# Interface mutations in a minibinder designed against SarZ

Target, the HTH-type transcriptional regulator SarZ from Eubacteriales: MDVKEFRDELLTSFLVVQSYLEDSLNPVCRECGLTLQQFRILIELDRHPGRKAGDLSDTVGIQRGNIASICKKMEQNGWVERRRSQEDERIVMVSLTDKGRDAKKTVENMMTDRVRAVLERESEETFDNIRAGLASLCKVMERINSYE

Starting binder, 67 residues: SNKFWSYLYTTLNYITAILQSSYLIEEIEDSGDNSREARALKRKLERRKAFHERELKELLEEIEKDQ

Co-folded model of the target and the binder:
Amino acid sequence: MDVKEFRDELLTSFLVVQSYLEDSLNPVCRECGLTLQQFRILIELDRHPGRKAGDLSDTVGIQRGNIASICKKMEQNGWVERRRSQEDERIVMVSLTDKGRDAKKTVENMMTDRVRAVLERESEETFDNIRAGLASLCKVMERINSYE
Amino acid sequence: SNKFWSYLYTTLNYITAILQSSYLIEEIEDSGDNSREARALKRKLERRKAFHERELKELLEEIEKDQ
């Protein structure tokens, strides 16, 4: 397998897994009154309290012209607070509220409940195979990082 | 912990952002397009890639601390 084939297959595999995960998250977020984009923003703000709106747009891949309206809607729902930076009033700072933190936790808990029955019925062999595949990938990446 | 789905989703988002940026940078380089627009796009993709590489490193450290 050449380098481009390996990289393209790896990217495709991660995109497929991401797509399936988003398909699972989307209805859970909808039940909580959230979009998937809003859930991504809640996660980022929980990790980094008080973020510039521009940094949020870069992290979640939202156009900077759209981030302001998304955060405004989230503020109207009580999930975030927005304020202008004291150092530069052109910069909007966004932070998570307790209600926003609770919304994030609710999505996480519902996701766990939603998949519990499926995970409980999976064979231990399935999980062993997943672990072995991930370990093999890590070994390949480690060899790449050691090549000089 | 309740954070598993957030950690998994964020990890996948950062990894795919890095890989997609790398793919697009290579496409620009392979095309031979040296226009002002192509150079500007390449610089934006390089910054996006570096940003997500830093965020992924920090996220993996957070995940290890929570375990």
């Amino acid at each position: 397998m050449d380098v481009k084939e390996f990289r393209d297959e790896l990217l495709t595999s991660f995109l497929v897994v991401q797509s399936y995960l988003e398909d699972s998250l989307n209805p859970v977020c909808r039940e909580c009154g959230l979009t998937l984009q809003q859930f991504r923003i809640l996660i980022e703000l929980d990790r980094h309290p008080g973020r510039k709106a521009g940094d949020l747009s870069d992290t979640v891949g939202i156009q900077r012209g759209n981030i302001a309206s998304i955060c405004k809607k989230m503020e109207q729902n009580g999930w975030v607070e927005r304020r202008r930076s004291q150092e530069d009033e052109r910069i909007v700072m966004v932070s998570l509220t307790d209600k926003g933190r609770d919304a994030k936790k609710t999505v996480e808990n519902m996701m766990t409940d939603r998949v519990r029955a499926v995970l409980e019925r999976e064979s231990e062999e399935t999980f062993d195979n997943i672990r072995a595949g991930l370990a093999s990938l890590c070994k390949v990446m480690e060899r790449i990082n050691s090549y000089e | 912990s309740n954070k598993f789905w957030s950690y998994l989703y964020t990890t996948l988002n950062y990894i795919t952002a890095i890989l997609q940026s790398s793919y697009l940078i290579e496409e620009i380089e392979d095309s031979g397009d040296n226009s002002r627009e192509a150079r500007a796009l390449k610089r934006k993709l390089e910054r996006r890639k570096a940003f997500h590489e830093r965020e992924l490193k920090e996220l993996l450290e957070e995940i290890e601390k929570d375990q």

Binder helix 1 lies along a hydrophobic surface that includes target Leu11, Phe14 and Leu21, bordered by polar side chains. Helix 2 meets target Arg47, Arg51 and Thr59. All structures and effects are computational predictions, and binding has not been measured. Each mutant is built on and compared with the reference, the best design so far.

## 1. L12V

L12V greatly improves predicted target engagement and becomes the reference. Leu12 touches target Phe14 and Val17, whereas valine sits against target Val17, Gln18 and Leu21. The shorter side chain may seat the helix better, since binder Leu19 and Tyr23 also gain contacts.

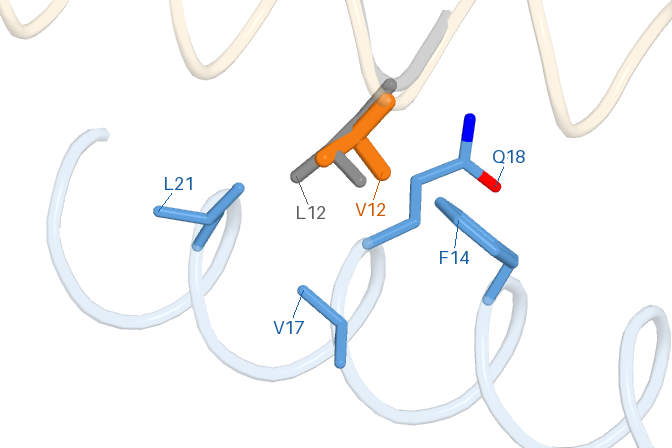
L12V beside target Phe14, Val17, Gln18 and Leu21, with the old side chain gray, the new one orange and target residues blue. The close-ups each come from a single predicted structure, whose polar contacts are dashed; the discussion ignores those that don't recur across predictions.

## 2. N2S/Y14L/T16A

Should the binder carry N2S/Y14L/T16A, its affinity is expected to fall. Leu14 cannot reproduce the tyrosine's hydrogen bonds to target Glu44 and Arg47, and Ala16 only grazes target Leu15 and Gln18, where threonine packs. Position 2 is peripheral either way, so the other two mutations are likelier causes.

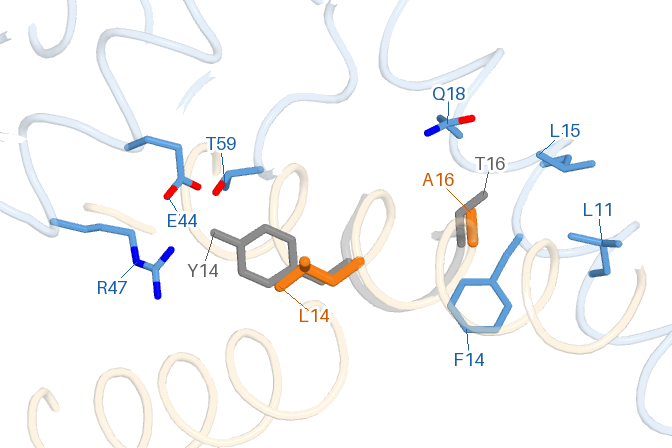
Y14L/T16A with target Leu15, Gln18, Glu44 and Arg47.

## 3. E55D

The binder is altered by E55D, and its modelled grip is essentially unchanged. Glu55 forms salt bridges with target Arg47 and Arg51 and a hydrogen bond with target His48; the shorter aspartate bonds to target Thr59 instead. Reduced repulsion from target Glu44 may offset the losses.

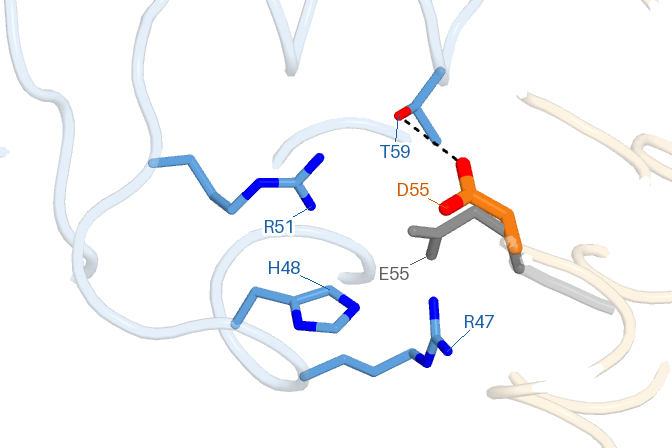
E55D with target Arg47, His48, Arg51 and Thr59.

## 4. V12E/H52D/E58H

V12E/H52D/E58H sharply reduces predicted engagement. Glu12 retains only target Leu21, while binder Tyr9 and Asn13 lose their hydrogen bonds. Asp52 drops a bond to the backbone of target Thr59, and position 58 remains marginal. Burying a carboxylate at position 12 is plausibly the main cost, although it is not tested alone.

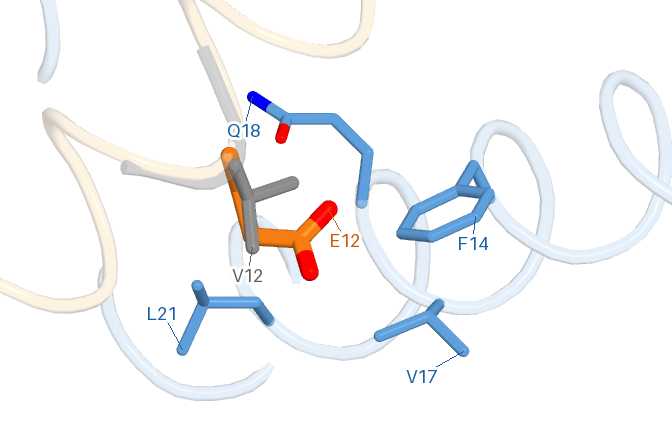
V12E with target Phe14, Val17, Gln18 and Leu21.

## 5. S6L/E55Y/E62H

With S6L/E55Y/E62H, computed affinity holds steady. Leu6 exchanges a hydrogen bond to target Glu108 for packing, and His62 loses the salt bridge to target Arg47. Tyr55 also gives up salt bridges but lies against target His48, Arg51 and Thr59, which may compensate.

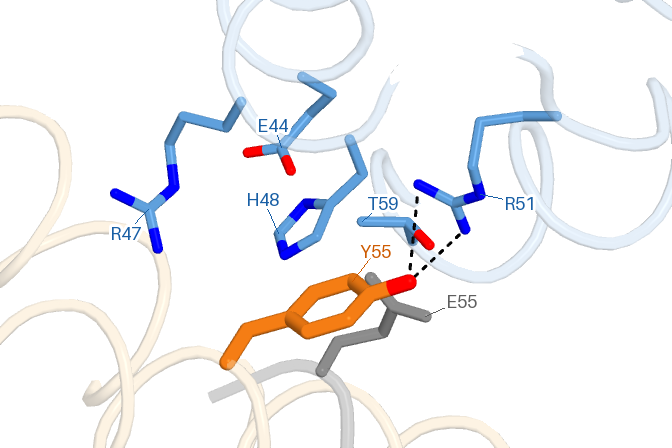
E55Y with target Glu44, Arg47, His48, Arg51 and Thr59.

## 6. E26D/E62D

E26D/E62D tightens the modelled grip, and this mutant becomes the reference. Both salt bridges survive, Asp26 pairing with target Arg7 and Asp62 with target Arg47. Binder Leu19 also reaches target Arg7. Shorter acids may sacrifice less flexibility on pairing, but the contacts do not clearly explain the gain.

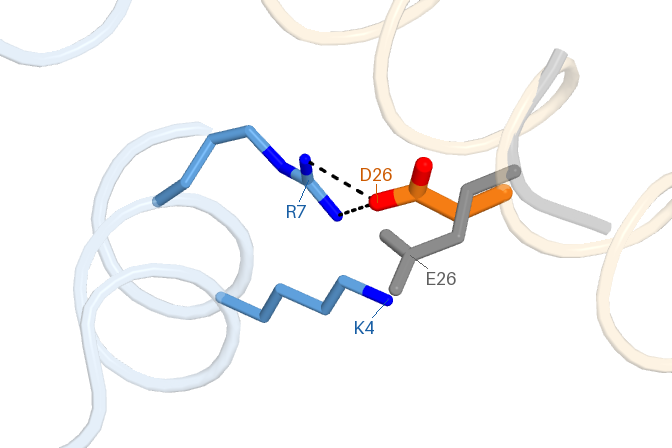
E26D with target Lys4 and Arg7.

## 7. S6V/I18S/Y23W

The effect of S6V/I18S/Y23W is reduced predicted engagement. Val6 lacks the hydroxyl that bonds to target Glu108, and Trp23 keeps target Leu11 but loses target Asp8. A new hydrogen bond from Ser18 to target Asn145 apparently cannot compensate. No single mutation can be blamed.

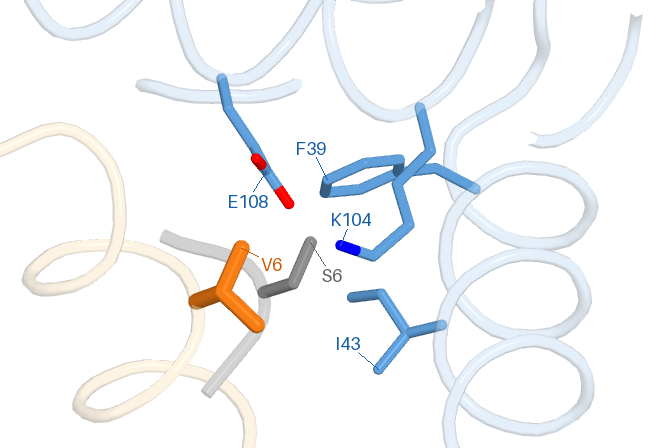
S6V with target Phe39, Ile43, Lys104 and Glu108.

## 8. N13Q/F51Y

Should the binder carry N13Q/F51Y, its predicted affinity falls. The longer Gln13 loses the hydrogen bond to target Gln18. Tyr51 bonds to target Arg51 and Thr59, but binder Glu55 and His52 lose their respective links to those residues, suggesting that the added hydroxyl competes with existing partners.

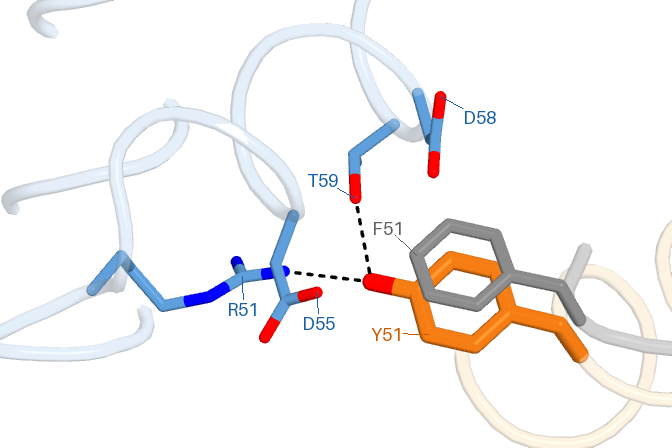
F51Y with target Arg51, Asp55, Asp58 and Thr59.

## 9. F51V/E55I/L59F

The binder is altered by F51V/E55I/L59F, and its modelled grip loosens. Val51 no longer reaches target Asp58 and Thr59, Ile55 trades polar bonds for packing against target Thr59, and Phe59 retains target Arg47. Because other replacements at position 55 are tolerated, the missing ring at 51 is a plausible cause. Binder Tyr14 also loses its bond to target Arg47.

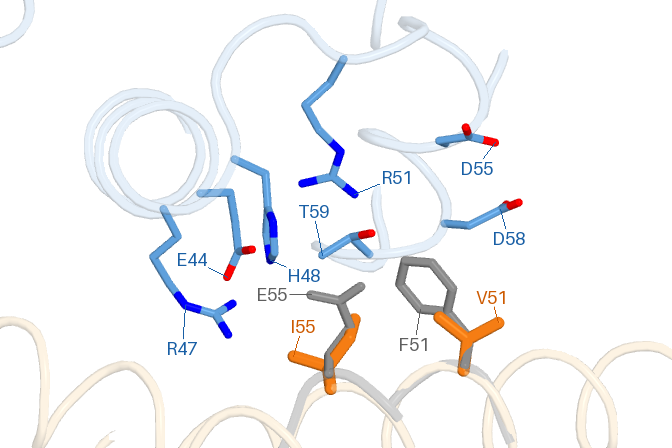
F51V/E55I with target Arg47, Arg51, Asp58 and Thr59.

## 10. L19D

L19D leaves predicted engagement far below that of the reference. Leucine nestles among target Arg7, Leu10 and Leu11, whereas aspartate keeps only the last, and binder Ser22 and Tyr23 lose packing too. Despite the nearby arginine, this position appears to need nonpolar bulk.

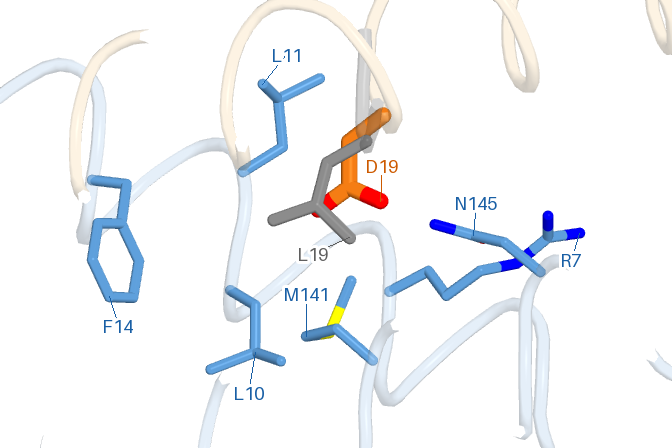
L19D with target Arg7, Leu10, Leu11 and Phe14.

## 11. W5I/E53Q

If the binder carries W5I/E53Q, its affinity is expected to stay level. Ile5 keeps target Met111 but loses target Val115 and the indole's hydrogen bond to target Thr112. Gln53 largely releases target Asn145. The lost contacts seem to contribute little overall.

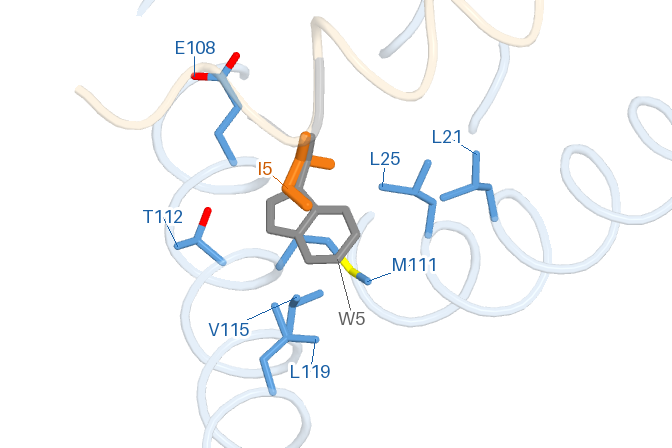
W5I with target Met111, Thr112 and Val115.

## 12. E55W

E55W leaves the computed grip about as it was. Tryptophan forfeits the glutamate's salt bridges and spreads over target Glu44, Arg51, Asp55 and Thr59. As with E55D, new contacts and relief of charge repulsion may balance the loss.

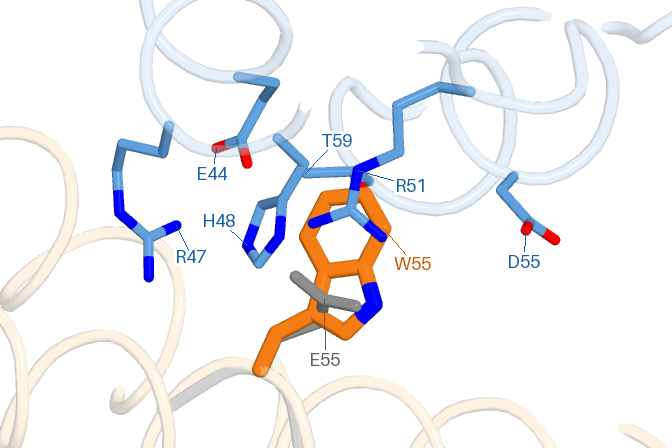
E55W with target Glu44, Arg51, Asp55 and Thr59.

## 13. L8K/Y9E/S22P

L8K/Y9E/S22P severely reduces predicted engagement. Tyr9 fills a pocket lined by target Leu21, Leu25, Leu36, Phe39 and Arg40, and bonds to target Glu22. Glu9 pairs with target Arg40 but abandons most of that pocket, probably at substantial cost. Lys8 and Pro22 keep their contacts, yet may contribute by placing charge beside target Leu21 and straining the binder helix.

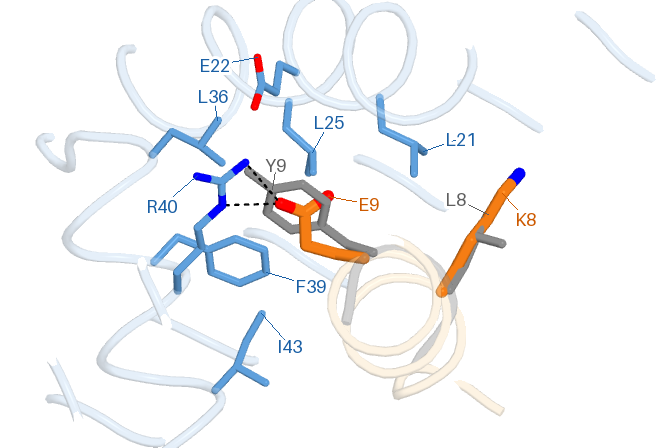
L8K/Y9E with target Leu21, Glu22, Leu25, Leu36, Phe39 and Arg40.

## 14. Q20Y

Should the binder carry Q20Y, its predicted affinity holds steady. Tyrosine rests on target Leu11, which glutamine only brushes. This extra contact may be too peripheral to matter.

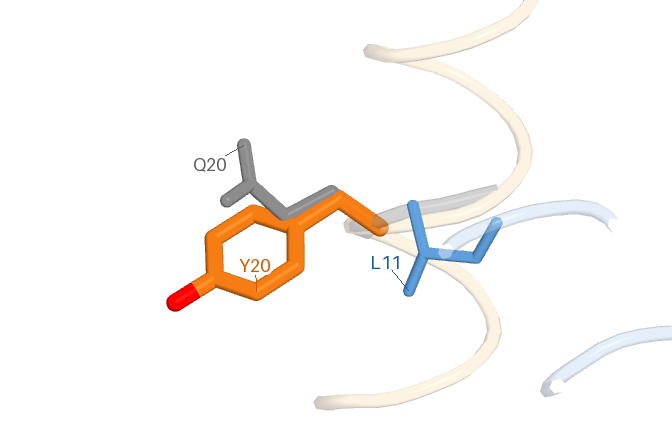
Q20Y with target Leu11.

## 15. K3V/N13K

K3V/N13K loosens the modelled grip. Position 3 hardly meets the target in either form. Lys13 gains a salt bridge to target Glu22 but loses the hydrogen bond to target Gln18. The same bond disappears in N13Q/F51Y, suggesting that asparagine has the geometry this spot needs.

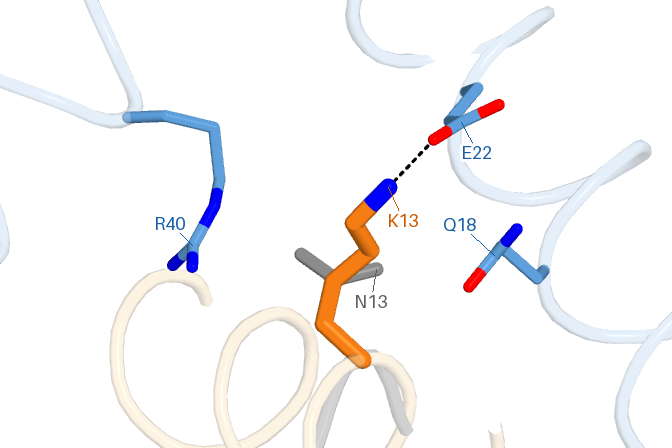
N13K with target Gln18, Glu22 and Arg40.

## 16. W5I/T16I/Y23K

W5I/T16I/Y23K improves predicted engagement and becomes the reference. Thr16 packs only against target Leu15, while the larger, nonpolar isoleucine adds target Phe14 and Gln18. Lys23 exchanges target Leu11 for target Arg7, and Ile5 retains target Met111 and Val115. Since W5I/E53Q is neutral, fuller packing at position 16 is an attractive explanation, but its effect is not isolated.

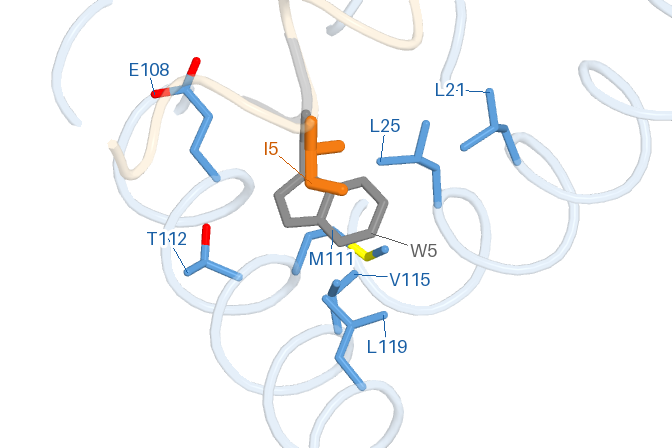
W5I with target Leu21, Met111, Thr112 and Val115.

## Final design and target preferences

The best design combines L12V, E26D/E62D and W5I/T16I/Y23K. It is predicted to engage SarZ far better than the start, with a confidently modelled interface.

Final sequence: SNKFISYLYTTVNYIIAILQSSKLIDEIEDSGDNSREARALKRKLERRKAFHERELKELLEDIEKDQ

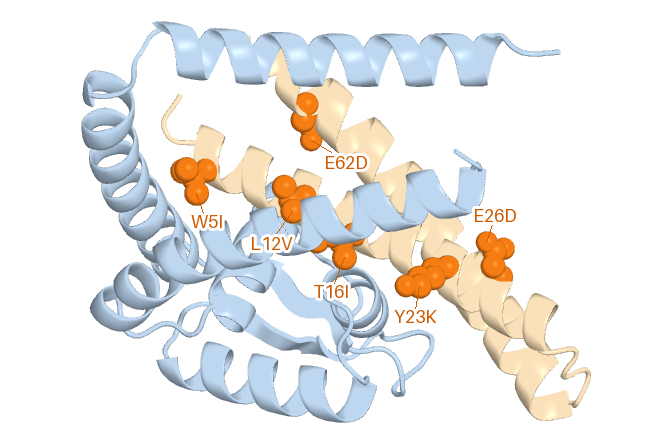
The final complex, with the target pale blue, the binder pale orange and side chains that differ from the start as orange spheres.

The predictions favor a closely fitted hydrophobic face on binder helix 1: tyrosine at 9, compact valine at 12, leucine at 19 and probably isoleucine at 16. Around it, they favor hydrogen bonds from Asn13 to target Gln18 and from Tyr14 to target Glu44 and Arg47. Phenylalanine at 51 and short acids at 26 and 62, facing target arginines, complete the interface. Of these preferences, only those at 12 and 19 rest on single mutations.

Binder positions 5, 20 and 55 accept quite different side chains with little predicted effect. The changes to avoid are acids at 9, 12 or 19, loss of the rings at 14 or 51, longer side chains at 13 and, on general grounds, proline within helix 1.